User: The target is single-stranded DNA-binding protein from Gammaproteobacteria.

Target sequence: MSRGMNEVRIVGNVGNDPEIKTLDGGQKLVNFSVATSDSWLDKETNERKEVTEWHRITLFGKSAEIAEKYVKKGTLVLIEGQLKTRKYNDNGTERYALGISVPPQGFQILSGGRKAEQSEPPQQS

Starting minibinder: GRHYNMSVKDLIDVAEMQGIPMRDKNGNLSEPAQRFRAFAEKEMKKGKSLKEFLKLVNQKLAEEFAGDEDKEEFAEDQLEDYEEIFEAAQ

The predicted pose of the binder on its target:
Amino acid sequence: MSRGMNEVRIVGNVGNDPEIKTLDGGQKLVNFSVATSDSWLDKETNERKEVTEWHRITLFGKSAEIAEKYVKKGTLVLIEGQLKTRKYNDNGTERYALGISVPPQGFQILSGGRKAEQSEPPQQS
Amino acid sequence: GRHYNMSVKDLIDVAEMQGIPMRDKNGNLSEPAQRFRAFAEKEMKKGKSLKEFLKLVNQKLAEEFAGDEDKEEFAEDQLEDYEEIFEAAQ
Repeated sequence: MSRGMNEVRIVGNVGNDPEIKTLDGGQKLVNFSVATSDSWLDKETNERKEVTEWHRITLFGKSAEIAEKYVKKGTLVLIEGQLKTRKYNDNGTERYALGISVPPQGFQILSGGRKAEQSEPPQQS
Repeated sequence: GRHYNMSVKDLIDVAEMQGIPMRDKNGNLSEPAQRFRAFAEKEMKKGKSLKEFLKLVNQKLAEEFAGDEDKEEFAEDQLEDYEEIFEAAQ
């Protein structure tokens, strides 16, 4: 039984066309990065400063199939899930891998998605 | 055809895409990843159920890559992902 709350919610634009890997059994894995930005005015320089954070998203299952069809660079997505941090040893050095566990309902395309190849819808008279 | 509907290469690719350091800068398998591959190939030949096989290889993955305090959680998290990816194809 868990206590507390562990929720990640990210809305942002996809930075590159997704990396798609098809496994030998036909399953799809999809990676892409989502950008979020903060901006502020630097008092000392009177310049607009901006910091962009890139969030690596890995999808599989139905979400990966949807992302393969509709996600491109610039697509606006909503990611809802849980933060998972894994600590591992890399040749005696402790390193951290920060992941987001994204359940099927935690991936949504908000705008800018399109099927890779599709006819225009029929026009109504 | 494959009994489990995946290869050991698939297991490695999934782990790498999730950020586990399976490969070095040159694209070669790291030493821990080589030990994982050898173990998984051996276990794959034994014909265990998919669930048993995935449990064993995730325990090995945690042995090679997780910190001592995190091994059980690491293995369980990775098992959930592998089950979602590979059991859905049954």

All structures and binding outcomes here are computed predictions, not laboratory measurements.

What happens when the binder takes the swaps R2H, M17E and Q78D?

Expert: The predicted effect is negative, so the starting design stays the incumbent. Met17, on binder helix 1, lies against the target's Glu19, Lys21, Leu29, Val30 and Asn31. Binder Gln78, on helix 4, hydrogen-bonds to target Arg86, while binder Arg2 has no lasting contact. The candidate cannot be placed reliably. Glutamate may suit a partly nonpolar site beside target Glu19 poorly, but no swap is tested alone.

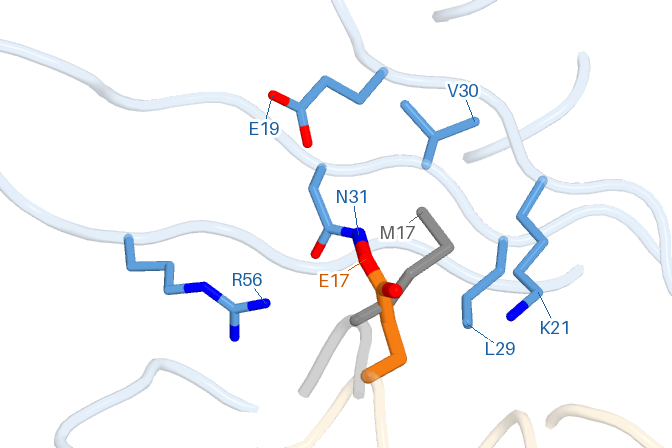
Binder swap M17E, with the old side chain gray, the new one orange, and target residues including Glu19, Lys21 and Leu29 blue. Here and below, any dashes link polar atoms that lie close in one sampled model; the text counts only contacts that most of the models share.

User: What about F65I with Q78F?

Expert: This candidate is superior by the score and becomes the incumbent. On binder helix 3, Ile65 keeps the backbone hydrogen bond to target Asn89 and adds packing against target Tyr88. Binder Phe78 rests against target Arg86 where glutamine made a hydrogen bond, and binder Ile20 also meets that arginine. An aromatic ring can lie favorably along an arginine, though either swap could account for the gain.

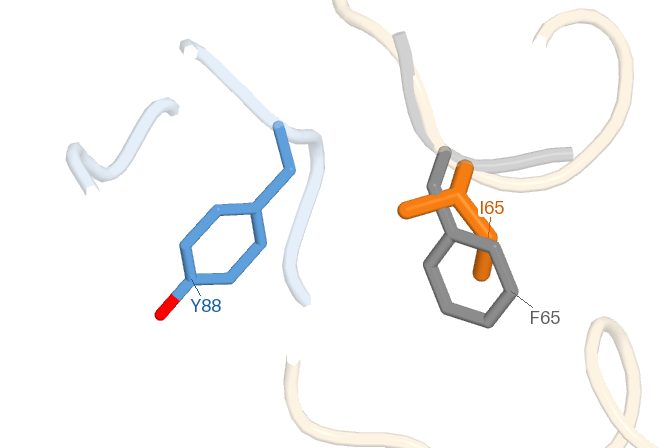
Binder swap F65I beside target Tyr88.

User: How do M17A and I65L fare?

Expert: They are far inferior by the score. Binder Met17 covered the patch around target Leu29 and binder Ile65 touched target Tyr88, but now no trustworthy arrangement emerges. Alanine probably leaves the patch unfilled, although leucine's different branching may also matter.

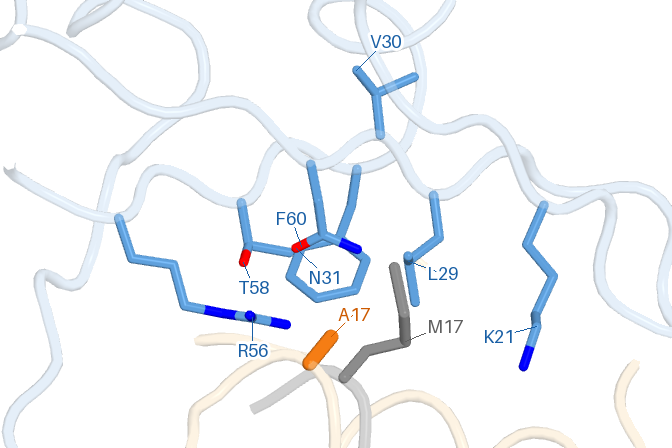
Binder swap M17A near target Lys21, Leu29, Asn31 and Thr58.

User: And D77S alone?

Expert: Its predicted effect is positive, and the swap is carried forward. Asp77, on binder helix 4, only grazed target Lys84 and Arg86, whereas serine hydrogen-bonds to Arg86. Binder Ile20 loses its contact with that arginine. A small, well-placed hydroxyl seems more useful here than a loosely engaged charge.

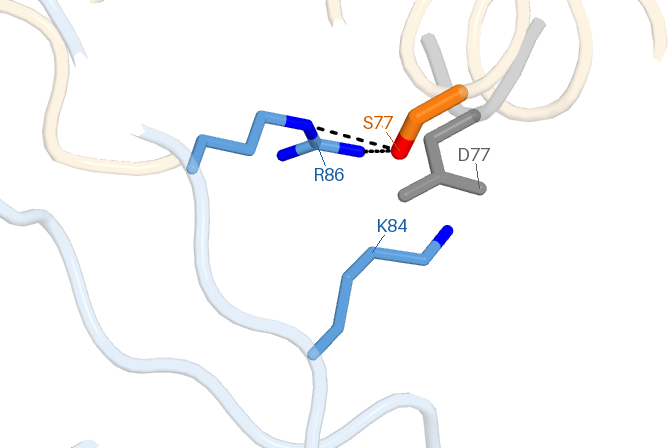
Binder swap D77S with target Lys84 and Arg86.

User: What does D70S do?

Expert: The predicted effect is about neutral, so the incumbent keeps Asp70. This binder loop residue formed a salt bridge with target Lys87 but also sat near the negative target Glu94. Serine still touches Lys87, without either charge interaction. The lost attraction and the relieved repulsion may roughly cancel.

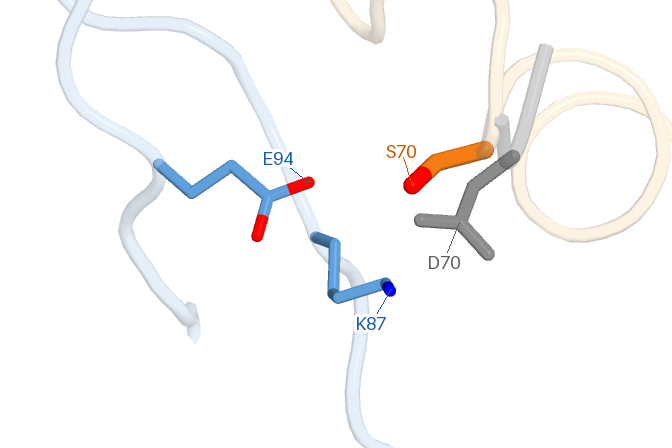
Binder swap D70S with target Lys87 and Glu94.

User: Suppose M17S, F78R and A89L come together?

Expert: The predicted effect is strongly negative, and the candidate has no dependable docked position. In the incumbent, Met17 covers the target's Leu29 patch, Phe78 meets target Arg86, and Ala89 touches target Gln27. Serine offers less packing surface, and arginine would bring a positive charge toward Arg86. Both are plausible costs, but their shares are unknown.

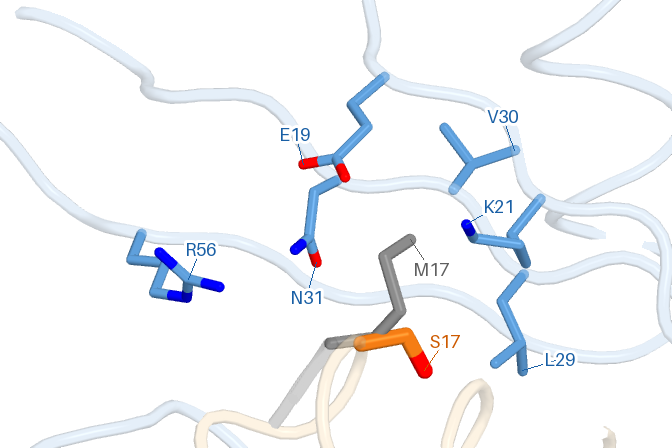
Binder swap M17S, laid onto the earlier design's pose, near target Glu19, Lys21, Leu29 and Asn31.

User: And M17S with I20T and I65V?

Expert: By the score, this candidate is far inferior. Binder Ser17 keeps backbone hydrogen bonds to target Arg56 and Thr58 but loses all of methionine's packing. In the following binder loop, Thr20 gives up isoleucine's contact with target Tyr88. Binder Val65 retains the backbone bond to target Asn89. This suggests that backbone bonds cannot make up for lost nonpolar contact.

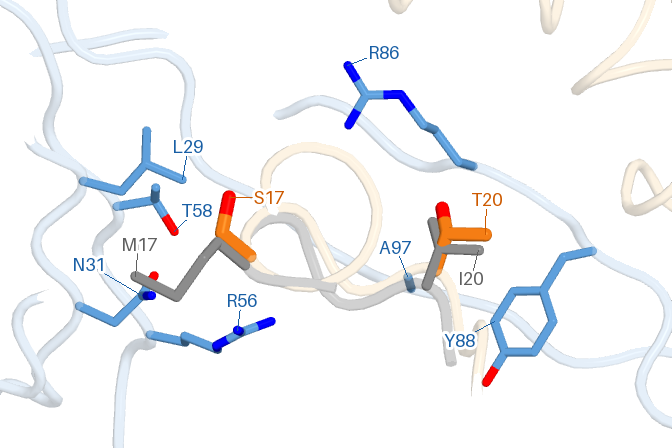
Binder swaps M17S and I20T with target Leu29, Arg56, Thr58 and Tyr88.

User: What comes of I65S and A66L?

Expert: The pair has a large negative predicted effect. Binder Ile65 paired its backbone with target Asn89, and binder Ala66 merely brushed the target strand from Lys87 to Asn89. The new complex is too uncertain to read. The swaps might disturb how the end of helix 3 presents its backbone to that strand.

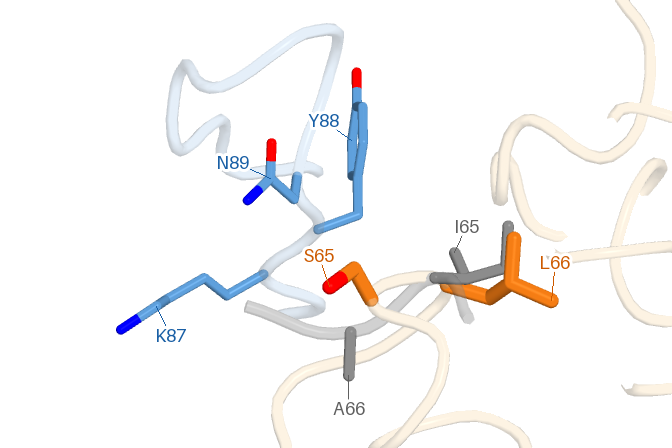
Binder swaps I65S and A66L beside target Lys87, Tyr88 and Asn89.

User: How about S7A, E69R and D81L?

Expert: That combination is far inferior by the score, and the binder docks differently. Binder Ser7 hydrogen-bonded to target Asp24, which alanine's side chain cannot do. Asp81, on binder helix 4, formed salt bridges with target Lys84 and Arg86, whereas leucine ends up against target Ile109. Binder position 69 has no stable contact either way. Losing the polar anchors probably encourages the move.

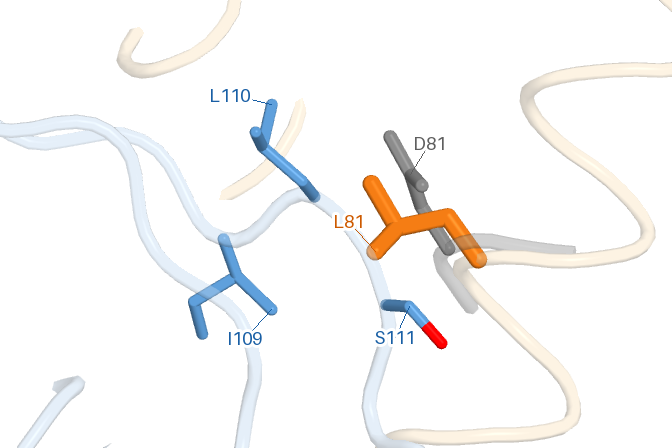
Binder swap D81L, with the old binder laid onto the new pose, near target Ile109, Leu110 and Ser111.

User: What about N5L plus Q18Y?

Expert: Here the predicted effect is negative. The binder's loop residue Asn5 hydrogen-bonded to target Gly25 and Gln27, while leucine only skims Gly25. On binder helix 1, Tyr18 packs against target Thr58, which glutamine scarcely reached. That gain apparently fails to offset the losses, which include binder Met17's contact with target Glu19.

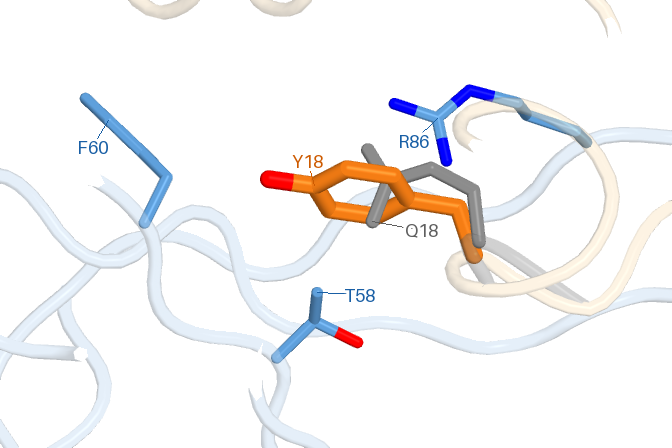
Binder swap Q18Y with target Thr58, Phe60 and Arg86.

User: What does D81W do by itself?

Expert: It makes the candidate far inferior by the score, with no reliable binding arrangement. Tryptophan removes the binder carboxylate that bridged target Lys84 and Arg86 and adds a bulky ring. This isolates position 81 as sensitive. Together with the leucine candidate, it suggests a need for negative charge, although size could contribute.

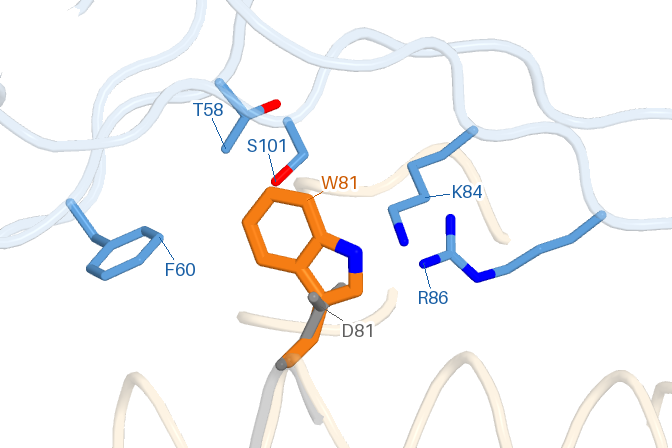
Binder swap D81W near target Phe60, Lys84 and Arg86.

User: And D10A, E69Q and F78H?

Expert: Their predicted effect is sharply negative, and the binder's placement becomes uncertain. Asp10, on binder helix 1, lay against target Leu23 and hydrogen-bonded to the backbone of target Asp24, despite the two aspartates' like charges. Alanine cannot make that bond, and the more polar histidine may replace binder Phe78 poorly against target Arg86. Binder Glu69 had no steady partner. The cause cannot be narrowed to one swap.

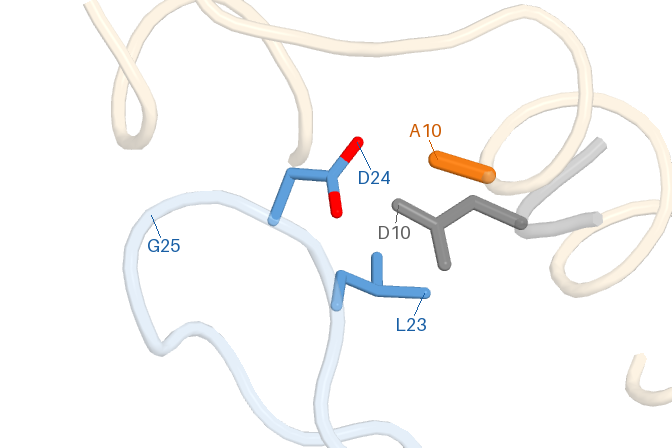
Binder swap D10A with target Leu23, Asp24 and Gly25.

User: How do S77Y and E80Q compare with the incumbent?

Expert: They are inferior by a wide margin on the score, and no credible complex forms. Binder Ser77 hydrogen-bonded to target Arg86, and binder Glu80 lay just within reach of target Lys84. Tyrosine may crowd the serine's site, while glutamine removes negative charge facing this basic patch.

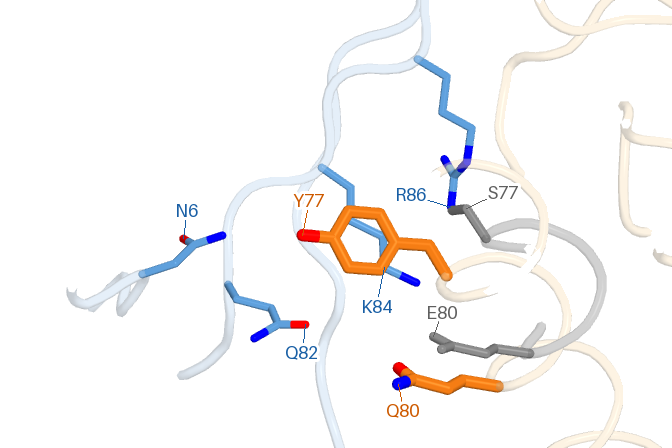
Binder swaps S77Y and E80Q with target Asn6, Gln82, Lys84 and Arg86.

User: What happens with N5P and M17F?

Expert: The predicted effect is positive, and both swaps enter the incumbent. Binder Phe17 keeps all of methionine's packing partners and adds target Thr58, though of its backbone hydrogen bonds only the one to target Arg56 remains. Binder Pro5 keeps the backbone bond to target Gln27 but lets go of target Gly25. The ring may fill the patch more fully and proline may stiffen the loop, but neither is isolated.

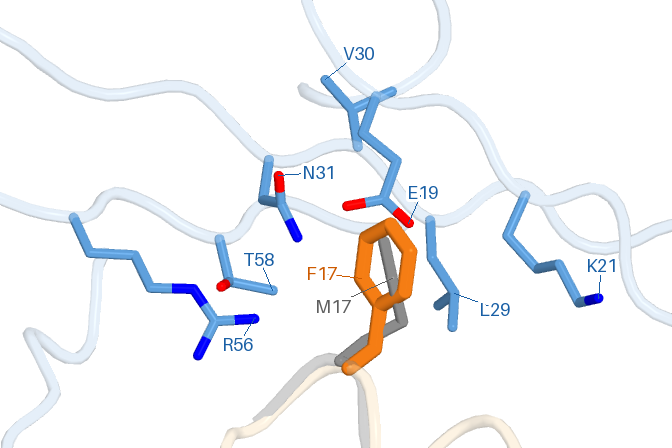
Binder swap M17F among target Glu19, Lys21, Leu29, Asn31 and Thr58.

User: And K55L?

Expert: By the score it is essentially level, so the incumbent keeps Lys55. Neither lysine nor leucine at this site on binder helix 3 holds a contact with the target, which fits the lack of change.

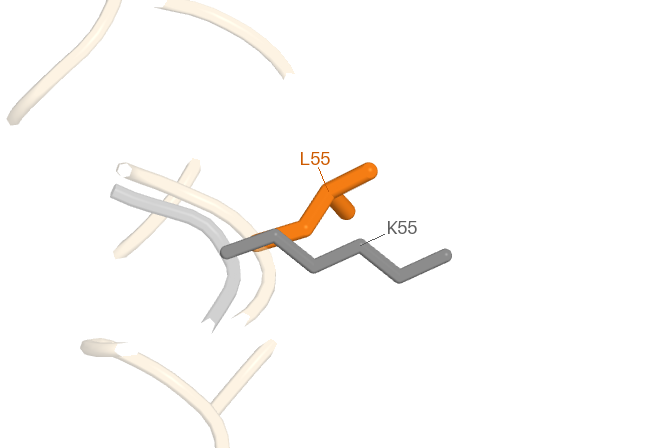
Binder swap K55L, with no target residue near enough to draw.

User: What about M6F, A15V and N58A?

Expert: The candidate is superior by the score, and all three swaps are kept. Binder Phe6 lightly brushes target Gly25 and Gln27, where methionine had no lasting contact. Binder positions 15 and 58, on helices 1 and 3, engage the target neither before nor after. Elsewhere, binder Gln18 gains contacts with target Phe60 and Arg86, binder Ile20 returns to Arg86, and binder Asp70 loses its salt bridge to target Lys87. The swaps' own contacts do not explain the gain, which may be indirect.

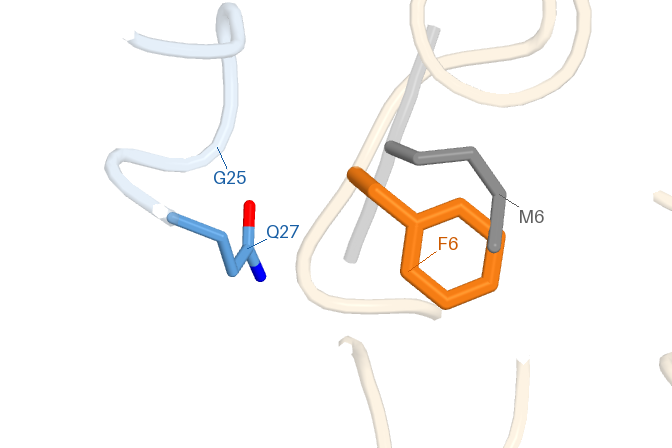
Binder swap M6F with target Gly25 and Gln27.

User: Which design is best overall?

Expert: It is this incumbent, carrying N5P, M6F, A15V, M17F, N58A, F65I, D77S and Q78F. It is far superior to the start by the score, and its interface is predicted with confidence.

Final sequence: GRHYPFSVKDLIDVVEFQGIPMRDKNGNLSEPAQRFRAFAEKEMKKGKSLKEFLKLVAQKLAEEIAGDEDKEEFAESFLEDYEEIFEAAQ

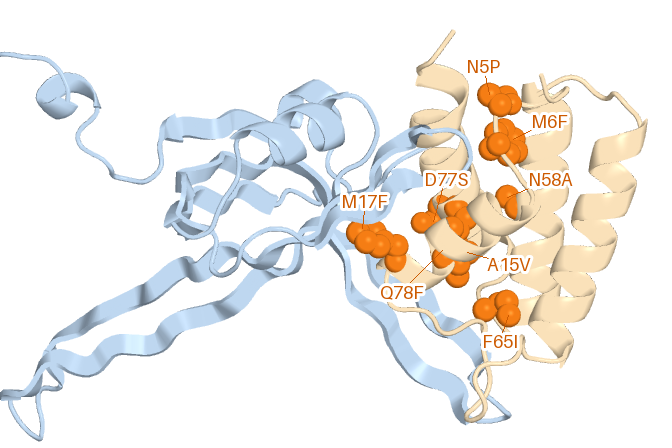
The whole final complex, with the target pale blue, the binder pale orange, and side chains that differ from the start as orange spheres.

User: What does this target want from a binder?

Expert: The predictions favor a large nonpolar side chain, phenylalanine or methionine, at binder position 17 over the target's Leu29 patch. Nearby, binder Ser7 and Asp10 hydrogen-bond to the target's Asp24 loop, and binder Asp13 pairs with target Lys21.

Around target Lys84 and Arg86, they favor a mix of binder chemistry: Asp81 for salt bridges, a small Ser77 for hydrogen bonding, and Phe78 and Ile20 for packing. Binder Ile65 and Gly67 add backbone bonds to the target strand at Asn89 and Lys87.

The clearest thing to avoid is a bulky, uncharged replacement for binder Asp81. On the less direct evidence of combined swaps, the predictions also disfavor small or acidic residues at binder position 17, tyrosine at 77, and charged or polar replacements for Phe78.